Shaping a nanobody against a helical site in a Stentor protein

A glutamate with leucines close by marks this site, a negative charge beside a hydrophobic patch. It belongs to the target, an enkurin domain-containing protein from Stentor coeruleus, and lies on a helical surface bordered by a loop bearing lysine and arginine. The binder was a 121-residue nanobody.

Target sequence, possibly one domain of the protein: MNSRNREVKTFSNIPATRSSINRLETEVKKLRKELDSLIALKIYKPDEVRNTDAHAIEELRHLIETKESTILQLKLML

Starting nanobody: QVQLQESGGGLVQAGGSLRLSCTYSGQTDDIQYMGWFRQAPGKERETVATIYKLLGSAQYADAVKGRFTISRDNAKDTVYLEMNSLKPEDTAVYYCASRNRSNKGGEFGNWGQGTQVTVSS

This is the structural model for those sequences.
Amino acid sequence: MNSRNREVKTFSNIPATRSSINRLETEVKKLRKELDSLIALKIYKPDEVRNTDAHAIEELRHLIETKESTILQLKLML
Amino acid sequence: QVQLQESGGGLVQAGGSLRLSCTYSGQTDDIQYMGWFRQAPGKERETVATIYKLLGSAQYADAVKGRFTISRDNAKDTVYLEMNSLKPEDTAVYYCASRNRSNKGGEFGNWGQGTQVTVSS
């Protein structure tokens, strides 16, 4: 793909970029498990639990979105 | 299982400050939230502050916003409550508690013994 070939092709960057992608994907996988746990609990529990977990759910969603955006950007550099 | 130990309570004059500590041990990776709760004589136990252990974000009861700060030091397995501008109505037994991922009901299921805070006028 054209964008893949332009800005990133140095041999010194490729192994570090792949290592960063692997780390971020592992982190996202763990964060998604945590998010799923909180979402399941929020659906089951009364309003007090919903309010407490809503903040954590929103923070996790934003953190996952940021890491996924970074993963996509790094993959374009390969 | 998670064990909790509070410290730092005592007698303080109105307008003063105290720092409570809660050290936790055992299956600490199971902890999802830490919290401080308080109970004054003749009153129901109430939430003071909670902290999401993974990300460190905190929530506060309205009565303590701007005066109290919950924080965590995951390296020391400790949660703190910094209490500033203390008022006589802050007098209570303060409890540290944890909500663990194994608590499927979403409750704070592990509690410390409590530490007395007394604010004199």
């Amino acid at each position: 793909m054209n964008s893949r070939n332009r800005e990133v092709k140095t041999f010194s960057n490729i192994p570090a970029t792949r290592s960063s992608i692997n780390r971020l994907e592992t982190e996202v996988k763990k964060l998604r498990k945590e998010l799923d746990s909180l979402i399941a609990l929020k659906i089951y529990k009364p309003d007090e639990v919903r309010n407490t977990d809503a903040h954590a759910i929103e923070e996790l969603r934003h953190l996952i979105e940021t890491k996924e955006s970074t993963i996509l950007q790094l993959k374009l550099m390969l | 299982q998670v064990q909790l130990q509070e410290s730092g309570g005592g007698l303080v004059q109105a307008g003063g400050s105290l720092r409570l500590s809660c050290t936790y041990s055992g299956q600490t990776d199971d902890i999802q939230y830490m919290g401080w709760f308080r109970q004054a004589p003749g009153k129901e136990r109430e939430t003071v502050a909670t902290i999401y252990k993974l990300l460190g974000s905190a929530q506060y009861a309205d009565a303590v916003k701007g005066r109290f700060t919950i924080s965590r030091d995951n390296a020391k397995d400790t949660v703190y409550l910094e209490m500033n501008s203390l008022k006589p109505e802050d007098t209570a037994v303060y409890y540290c508690a944890s909500r663990n991922r194994s608590n499927k009901g979403g409750e704070f299921g592990n509690w410390g013994q409590g530490t007395q805070v007394t604010v004199s006028s």

Residues are numbered sequentially along each chain, with no antibody numbering scheme. All structures and outcomes were computed: a prediction model scored each interface, and nothing was measured in an assay.

That glutamate was target E34. At the start, it formed hydrogen bonds with the binder's Q32 in CDR1 and Y52 in CDR2, and a salt bridge with R101 in CDR3. Target D53 engaged binder Y33 and R99, while target E59 met binder L55 and S57. Each round placed mutations in the binder and compared the result with the baseline, the best design so far.

Round 1 tried Y52E/R99Y/G105K, which ranked far worse. Binder Y52 had packed against target E34, A56 and L60, and R99 had paired with target D53. The model could not place the variant reliably. Putting a carboxylate near E34 while removing a salt bridge was plausibly costly, although the lysine in CDR3 may also have contributed.

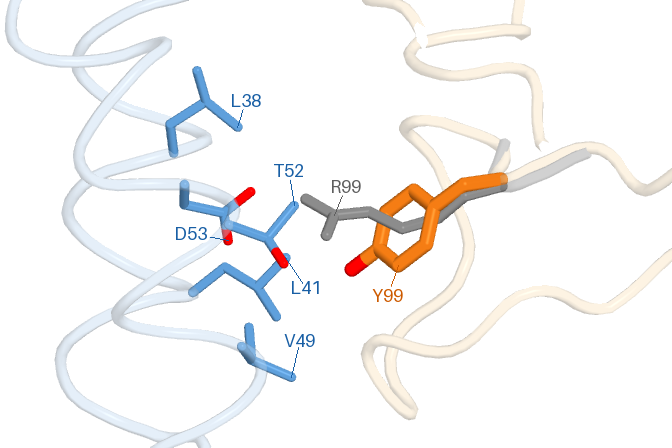
R99Y, laid onto the earlier pose, is shown near target L41, V49 and D53, with the old side chain gray, the new one orange and target residues blue. The close-ups each come from a single predicted structure, whose polar contacts are dashed; a bond that most other predictions lack is treated as absent in the text.

In round 2, D29S/Y33Q/Y52R ranked worse. Binder D29 in CDR1 had no steady contact, but Y33 had rested on target T52 and hydrogen-bonded to its backbone and to D53. With both tyrosines replaced, the pose became uncertain. Arginine might seem suited to target E34, yet flexible polar chains may have been poor substitutes for the rings.

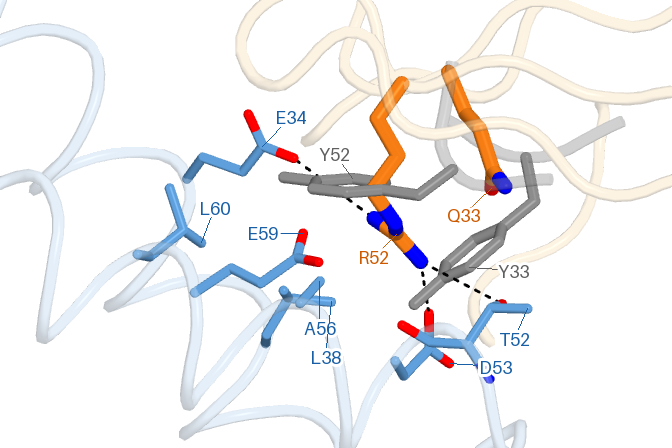
Y52R and Y33Q are shown with target E34, T52, D53 and L60.

Round 3, Y33W/L55S/R99Y, was far inferior by the score. Binder L55 had lain against target E59 and L60, a surface that serine is probably too small to cover. The variant also lost the groups at 33 and 99 that had bonded to target D53, and no dependable pose emerged.

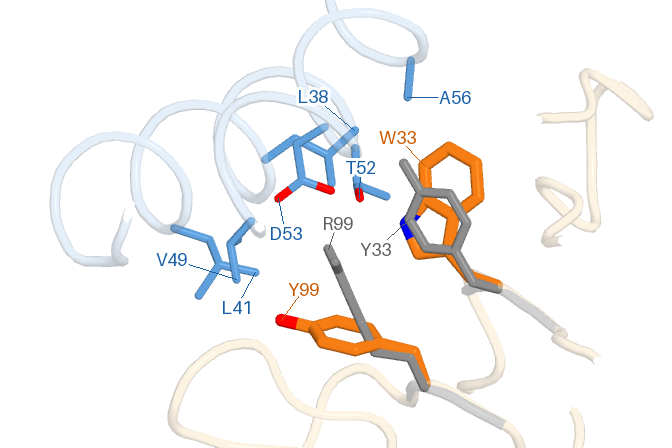
Y33W and R99Y are overlaid on the earlier pose near target L41, T52 and D53.

Y52F/R101G/G105R, in round 4, gave much weaker predicted binding. Phenylalanine kept the ring of binder Y52 but lacked the hydroxyl, and glycine removed the charge at 101; both had been directed at target E34. The placement was unreliable, and with CDR3 also gaining an arginine, the hydroxyl's own worth could not be judged.

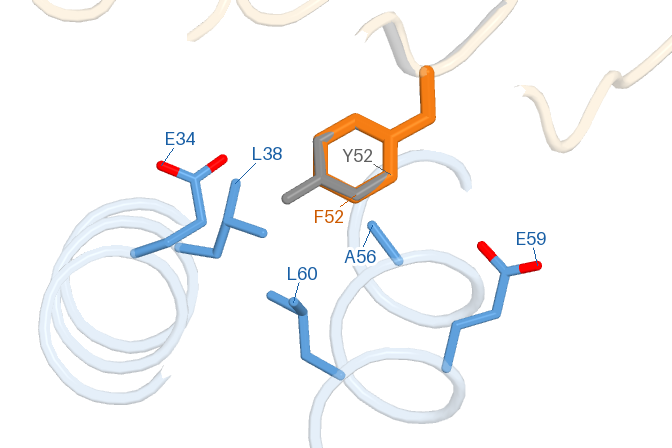
Y52F is overlaid on the earlier pose among target E34, L38, A56 and L60.

Round 5 combined Y33D/R101G and ranked worse. The new aspartate formed a salt bridge with target R50 but sat close to the like-charged D53, while G101 only grazed target S37. The pose shifted: binder Q32 lost its bond to E34, and Y52 left E34 for target T52 and D53. The new salt bridge perhaps could not repay the repulsion and the lost bonds.

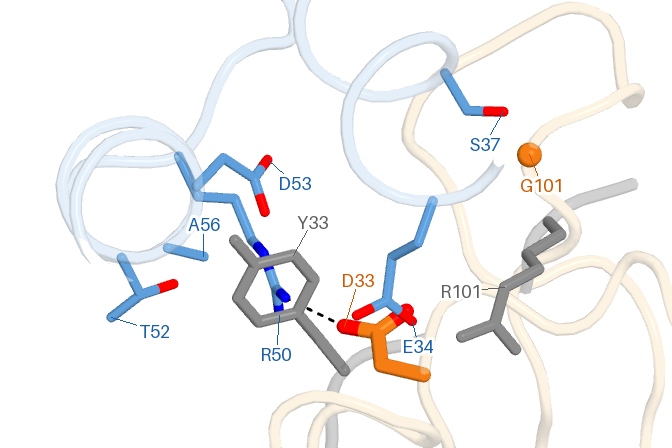
Y33D and R101G are shown with target E34, S37, R50 and D53.

With Y33T/G105A in round 6, predicted binding was far weaker, and the docking was uncertain. Threonine probably lacked the reach for the bonds Y33 had made to target T52 and D53. Binder G105 had only brushed target L41 and K45, but even alanine restricts the backbone shapes available to a loop.

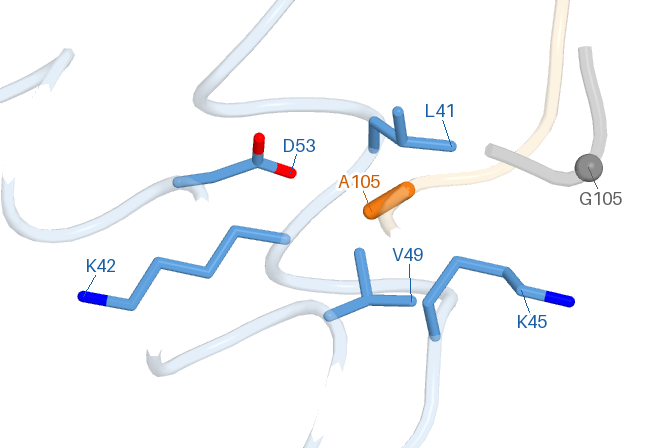
G105A is overlaid on the earlier pose near target L41, K45 and V49.

Round 7 brought L55V/G106Q, which ranked far worse and yielded no trustworthy pose. Valine is hydrophobic but shorter than leucine, so it may have fallen short of target E59 and L60. Glutamine added bulk in CDR3, where glycine had lightly met target L41 and V49.

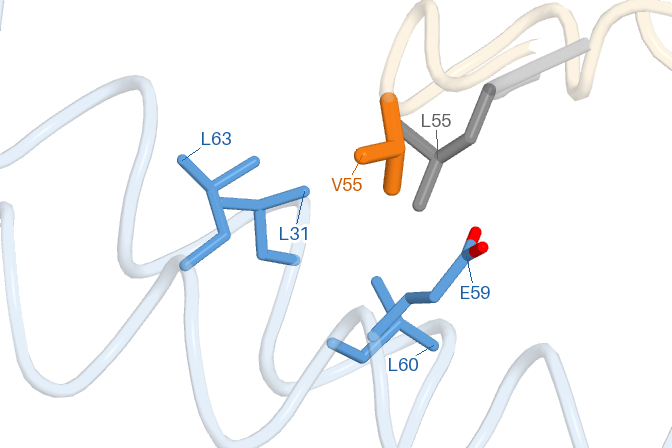
L55V is shown with target L31, E59, L60 and L63.

The CDR2 pair L55Y/Q59N, in round 8, was far inferior by the score. Tyrosine put a broad ring where leucine had fitted against target E59 and L60, and asparagine shortened the side chain that had leaned on target H55. The model found no convincing arrangement, so a poor fit at either position remained possible.

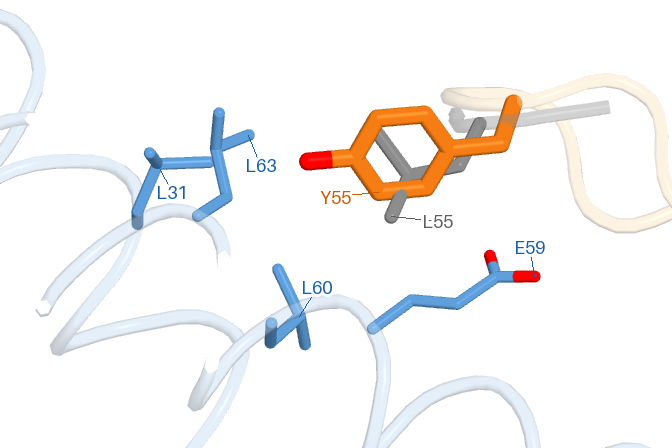
L55Y is shown with target L31, E59, L60 and L63.

In round 9, Y33L/L54V/K104G ranked better and became the baseline. Binder L33 gave up the tyrosine's hydrogen bonds and just reached target R50. V54 in CDR2 packed on target E34, which leucine had only skimmed, and G104 in CDR3 came near target L41 and K45. The pose shifted, with binder Y52 leaving E34 to hydrogen-bond to target T52, and Q32 turning from E34 to target S37. Y52 thus seemed to inherit the role of Y33. A similar move had accompanied a loss in round 5, so that move alone did not explain the gain.

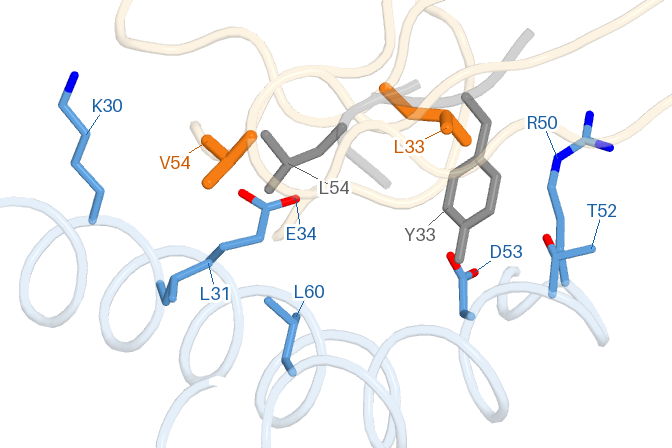
Y33L and L54V are shown with target L31, E34, R50 and T52.

Round 10, L55M/N103G, gave weaker predicted binding. Methionine covered the same target residues as leucine, A56, E59 and L60, but G103 in CDR3 lost the backbone hydrogen bond to target K45. Binder Y52 also lost a bond to target T52, and S57 its bond to E59. These losses apparently outweighed a new backbone bond from binder G106 to target E48.

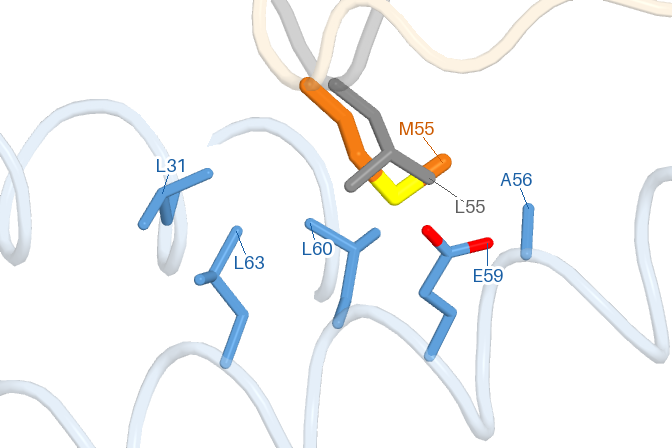
L55M is shown with target A56, E59, L60 and L63.

K53I/E107R, in round 11, was superior by the score and was carried forward. Binder E107 in CDR3 had pressed against target E48, acid against acid, and arginine turned that encounter into a salt bridge. G106 gained a backbone bond to E48, while N103 lost its bond to K45. Binder position 53 in CDR2 had no steady contact before or after, making the charge reversal the likelier cause, though it was not tested alone.

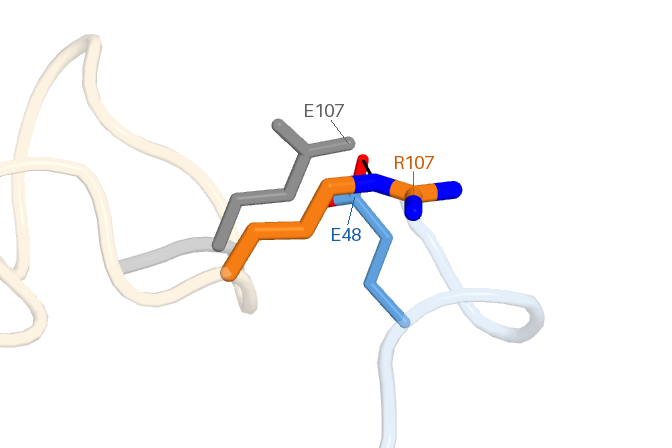
E107R is shown with target E48.

Round 12 tested Y52N/G105E, which ranked far worse. By now binder Y52 hydrogen-bonded to the side chains and backbone of target T52 and D53 and packed on both, as well as on A56. Asparagine was probably too short for this job, and E105 brought an acid back near target E48. No reliable pose was found.

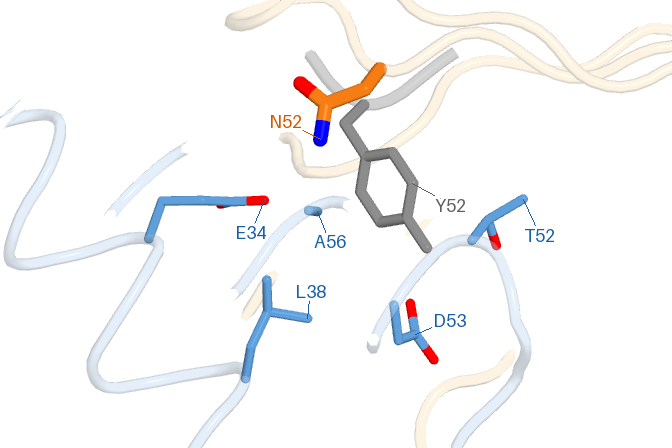
Y52N is shown with target L38, T52, D53 and A56.

Predicted binding was also much weaker for L33V/Y52T/G106N in round 13, with the binder's position unresolved. Threonine offered a hydroxyl without the ring that had carried it to target T52 and D53. Binder L33 had little contact to lose, whereas replacing G106 may have disturbed the backbone bond to target E48.

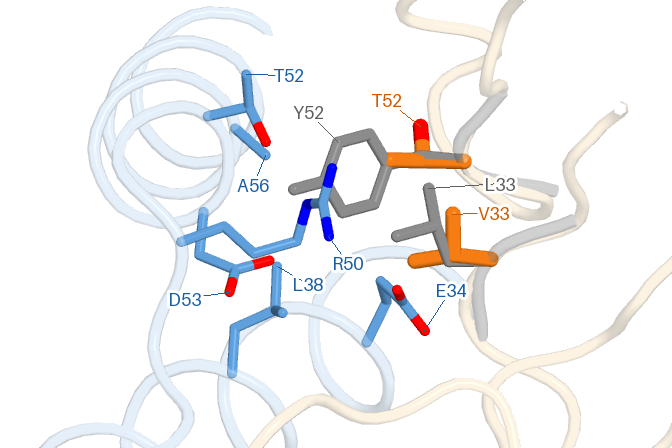
Y52T and L33V are overlaid on the earlier pose near target R50, T52 and D53.

In round 14, T50I/S57T/G106P was far inferior by the score. In CDR2, I50 gained packing on target T52, and T57 kept the hydrogen bond to target E59 while adding packing. Proline, which has no backbone NH, touched target E48 but lost the glycine's hydrogen bond, and binder R107 stopped packing there. Disruption of CDR3 was a plausible cause; added contacts did not ensure a better rank.

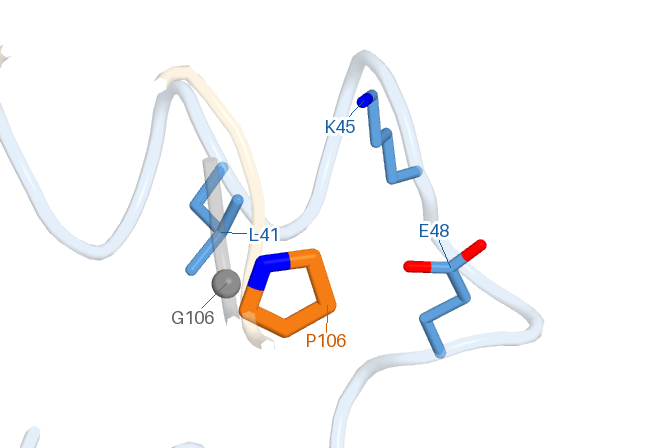
G106P is shown with target L41, K45 and E48.

Round 15 introduced L55K/G106V and ranked far worse, without a credible pose. Lysine could in principle pair with target E59, but it placed a charge where leucine had also covered A56 and L60. Branched valine may meanwhile have strained the CDR3 backbone that bonded to target E48.

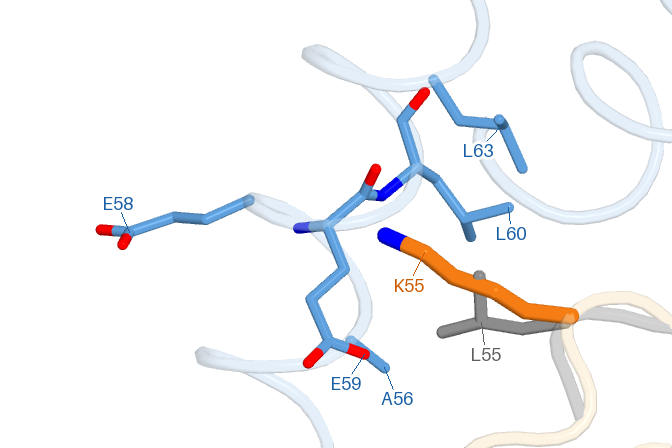
L55K is overlaid on the earlier pose near target A56, E59 and L60.

The single mutation Q32L, in round 16, gave stronger predicted binding and set a new baseline. Glutamine had hydrogen-bonded to target S37 and touched L38; leucine packed on L38 and E34. Binder Y52 also reached L38, and the backbone of V54 and L55 formed hydrogen bonds to E34. The gain came despite losing the R101 salt bridge to E34 and the G106 bond to E48. A nonpolar side chain seemingly suited this helix face and let CDR2 settle against the glutamate.

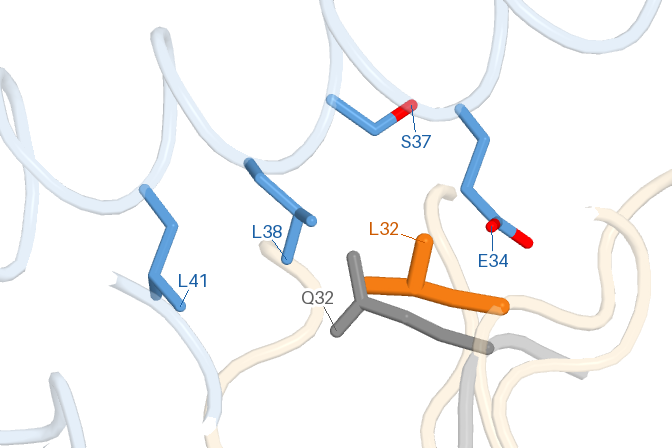
Q32L is shown with target E34, S37, L38 and L41.

Round 17, A58T, ranked about the same and was not kept. Neither alanine nor threonine at this CDR2 position made steady contact with the target, consistent with the neutral result.

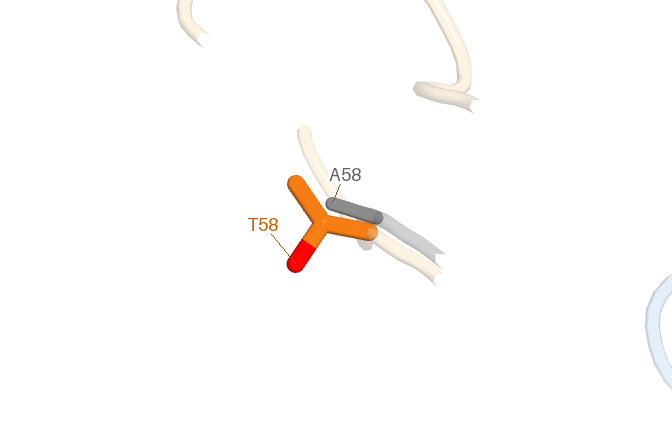
A58T is shown, with no target residue close enough to draw.

Next door, S57I in round 18 made predicted binding far weaker. Serine had only slight contact with target E59 in this baseline, yet isoleucine alone left the pose undetermined. Contacts did not explain so large a loss; a bulky nonpolar group may have crowded the acid or altered the CDR2 loop.

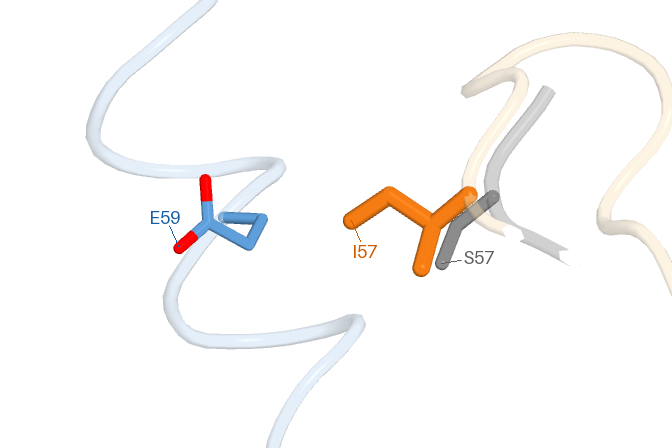
S57I is shown with target E59.

In round 19, R107Q/F108Y ranked better and was adopted. Glutamine replaced the salt bridge to target E48 with a hydrogen bond and kept the packing. Its CDR3 neighbor Y108 lightly touched target R50, where phenylalanine had made no steady contact, and binder R99 now packed on R50 too. Neither mutation was isolated, but a positive charge at 107 was evidently dispensable in this combination.

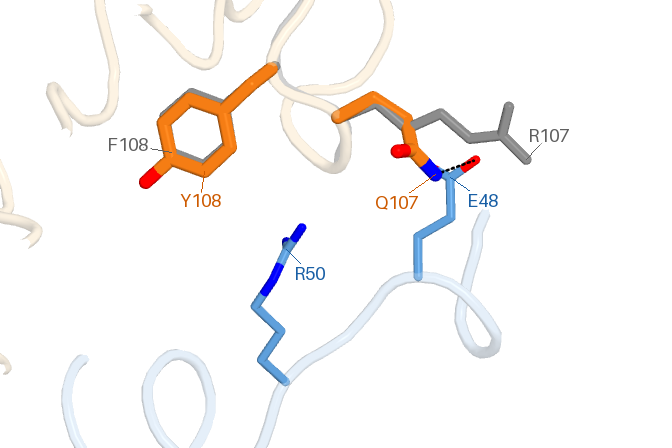
R107Q and F108Y are shown with target E48 and R50.

That design was the best overall. It differed from the start by Q32L/Y33L/K53I/L54V/K104G/E107Q/F108Y, ranked far better, and had a confidently predicted interface.

Final nanobody: QVQLQESGGGLVQAGGSLRLSCTYSGQTDDILLMGWFRQAPGKERETVATIYIVLGSAQYADAVKGRFTISRDNAKDTVYLEMNSLKPEDTAVYYCASRNRSNGGGQYGNWGQGTQVTVSS

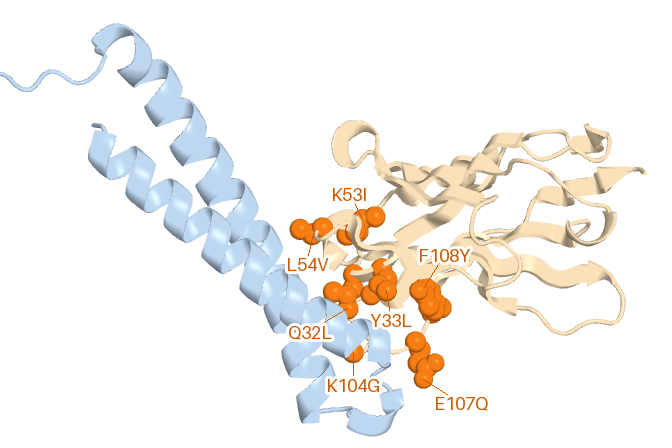
The final complex is shown with the target pale blue, the binder pale orange and the side chains that differ from the start as orange spheres.

The predictions favored nonpolar side chains around target E34, with the charge itself met by the backbone of binder V54 and L55. Leucine at binder position 32, packed against target E34, S37 and L38, had the most direct support. Valine at 54 covered target K30 and L31, and leucine at 55 covered A56, E59 and L60. Tyrosine at binder position 52 joined packing on L38 and A56 to hydrogen bonds with target T52 and D53. Every variant replacing Y52 or L55 ranked lower, though always alongside other mutations.

Around that core, the predictions favored a small polar serine at 57 for target E59, arginine at 99 for D53, arginine at 101 against S37, and a hydrogen-bond donor such as glutamine at 107 for E48. Glycines at 105 and 106 were best left alone, perhaps because CDR3 needed their freedom to bring its backbone to the target loop at K45 and R50. The changes to avoid, by these predictions, were isoleucine at 57 and, less certainly, an acid facing target E48 or D53 and any loss of the tyrosine at 52.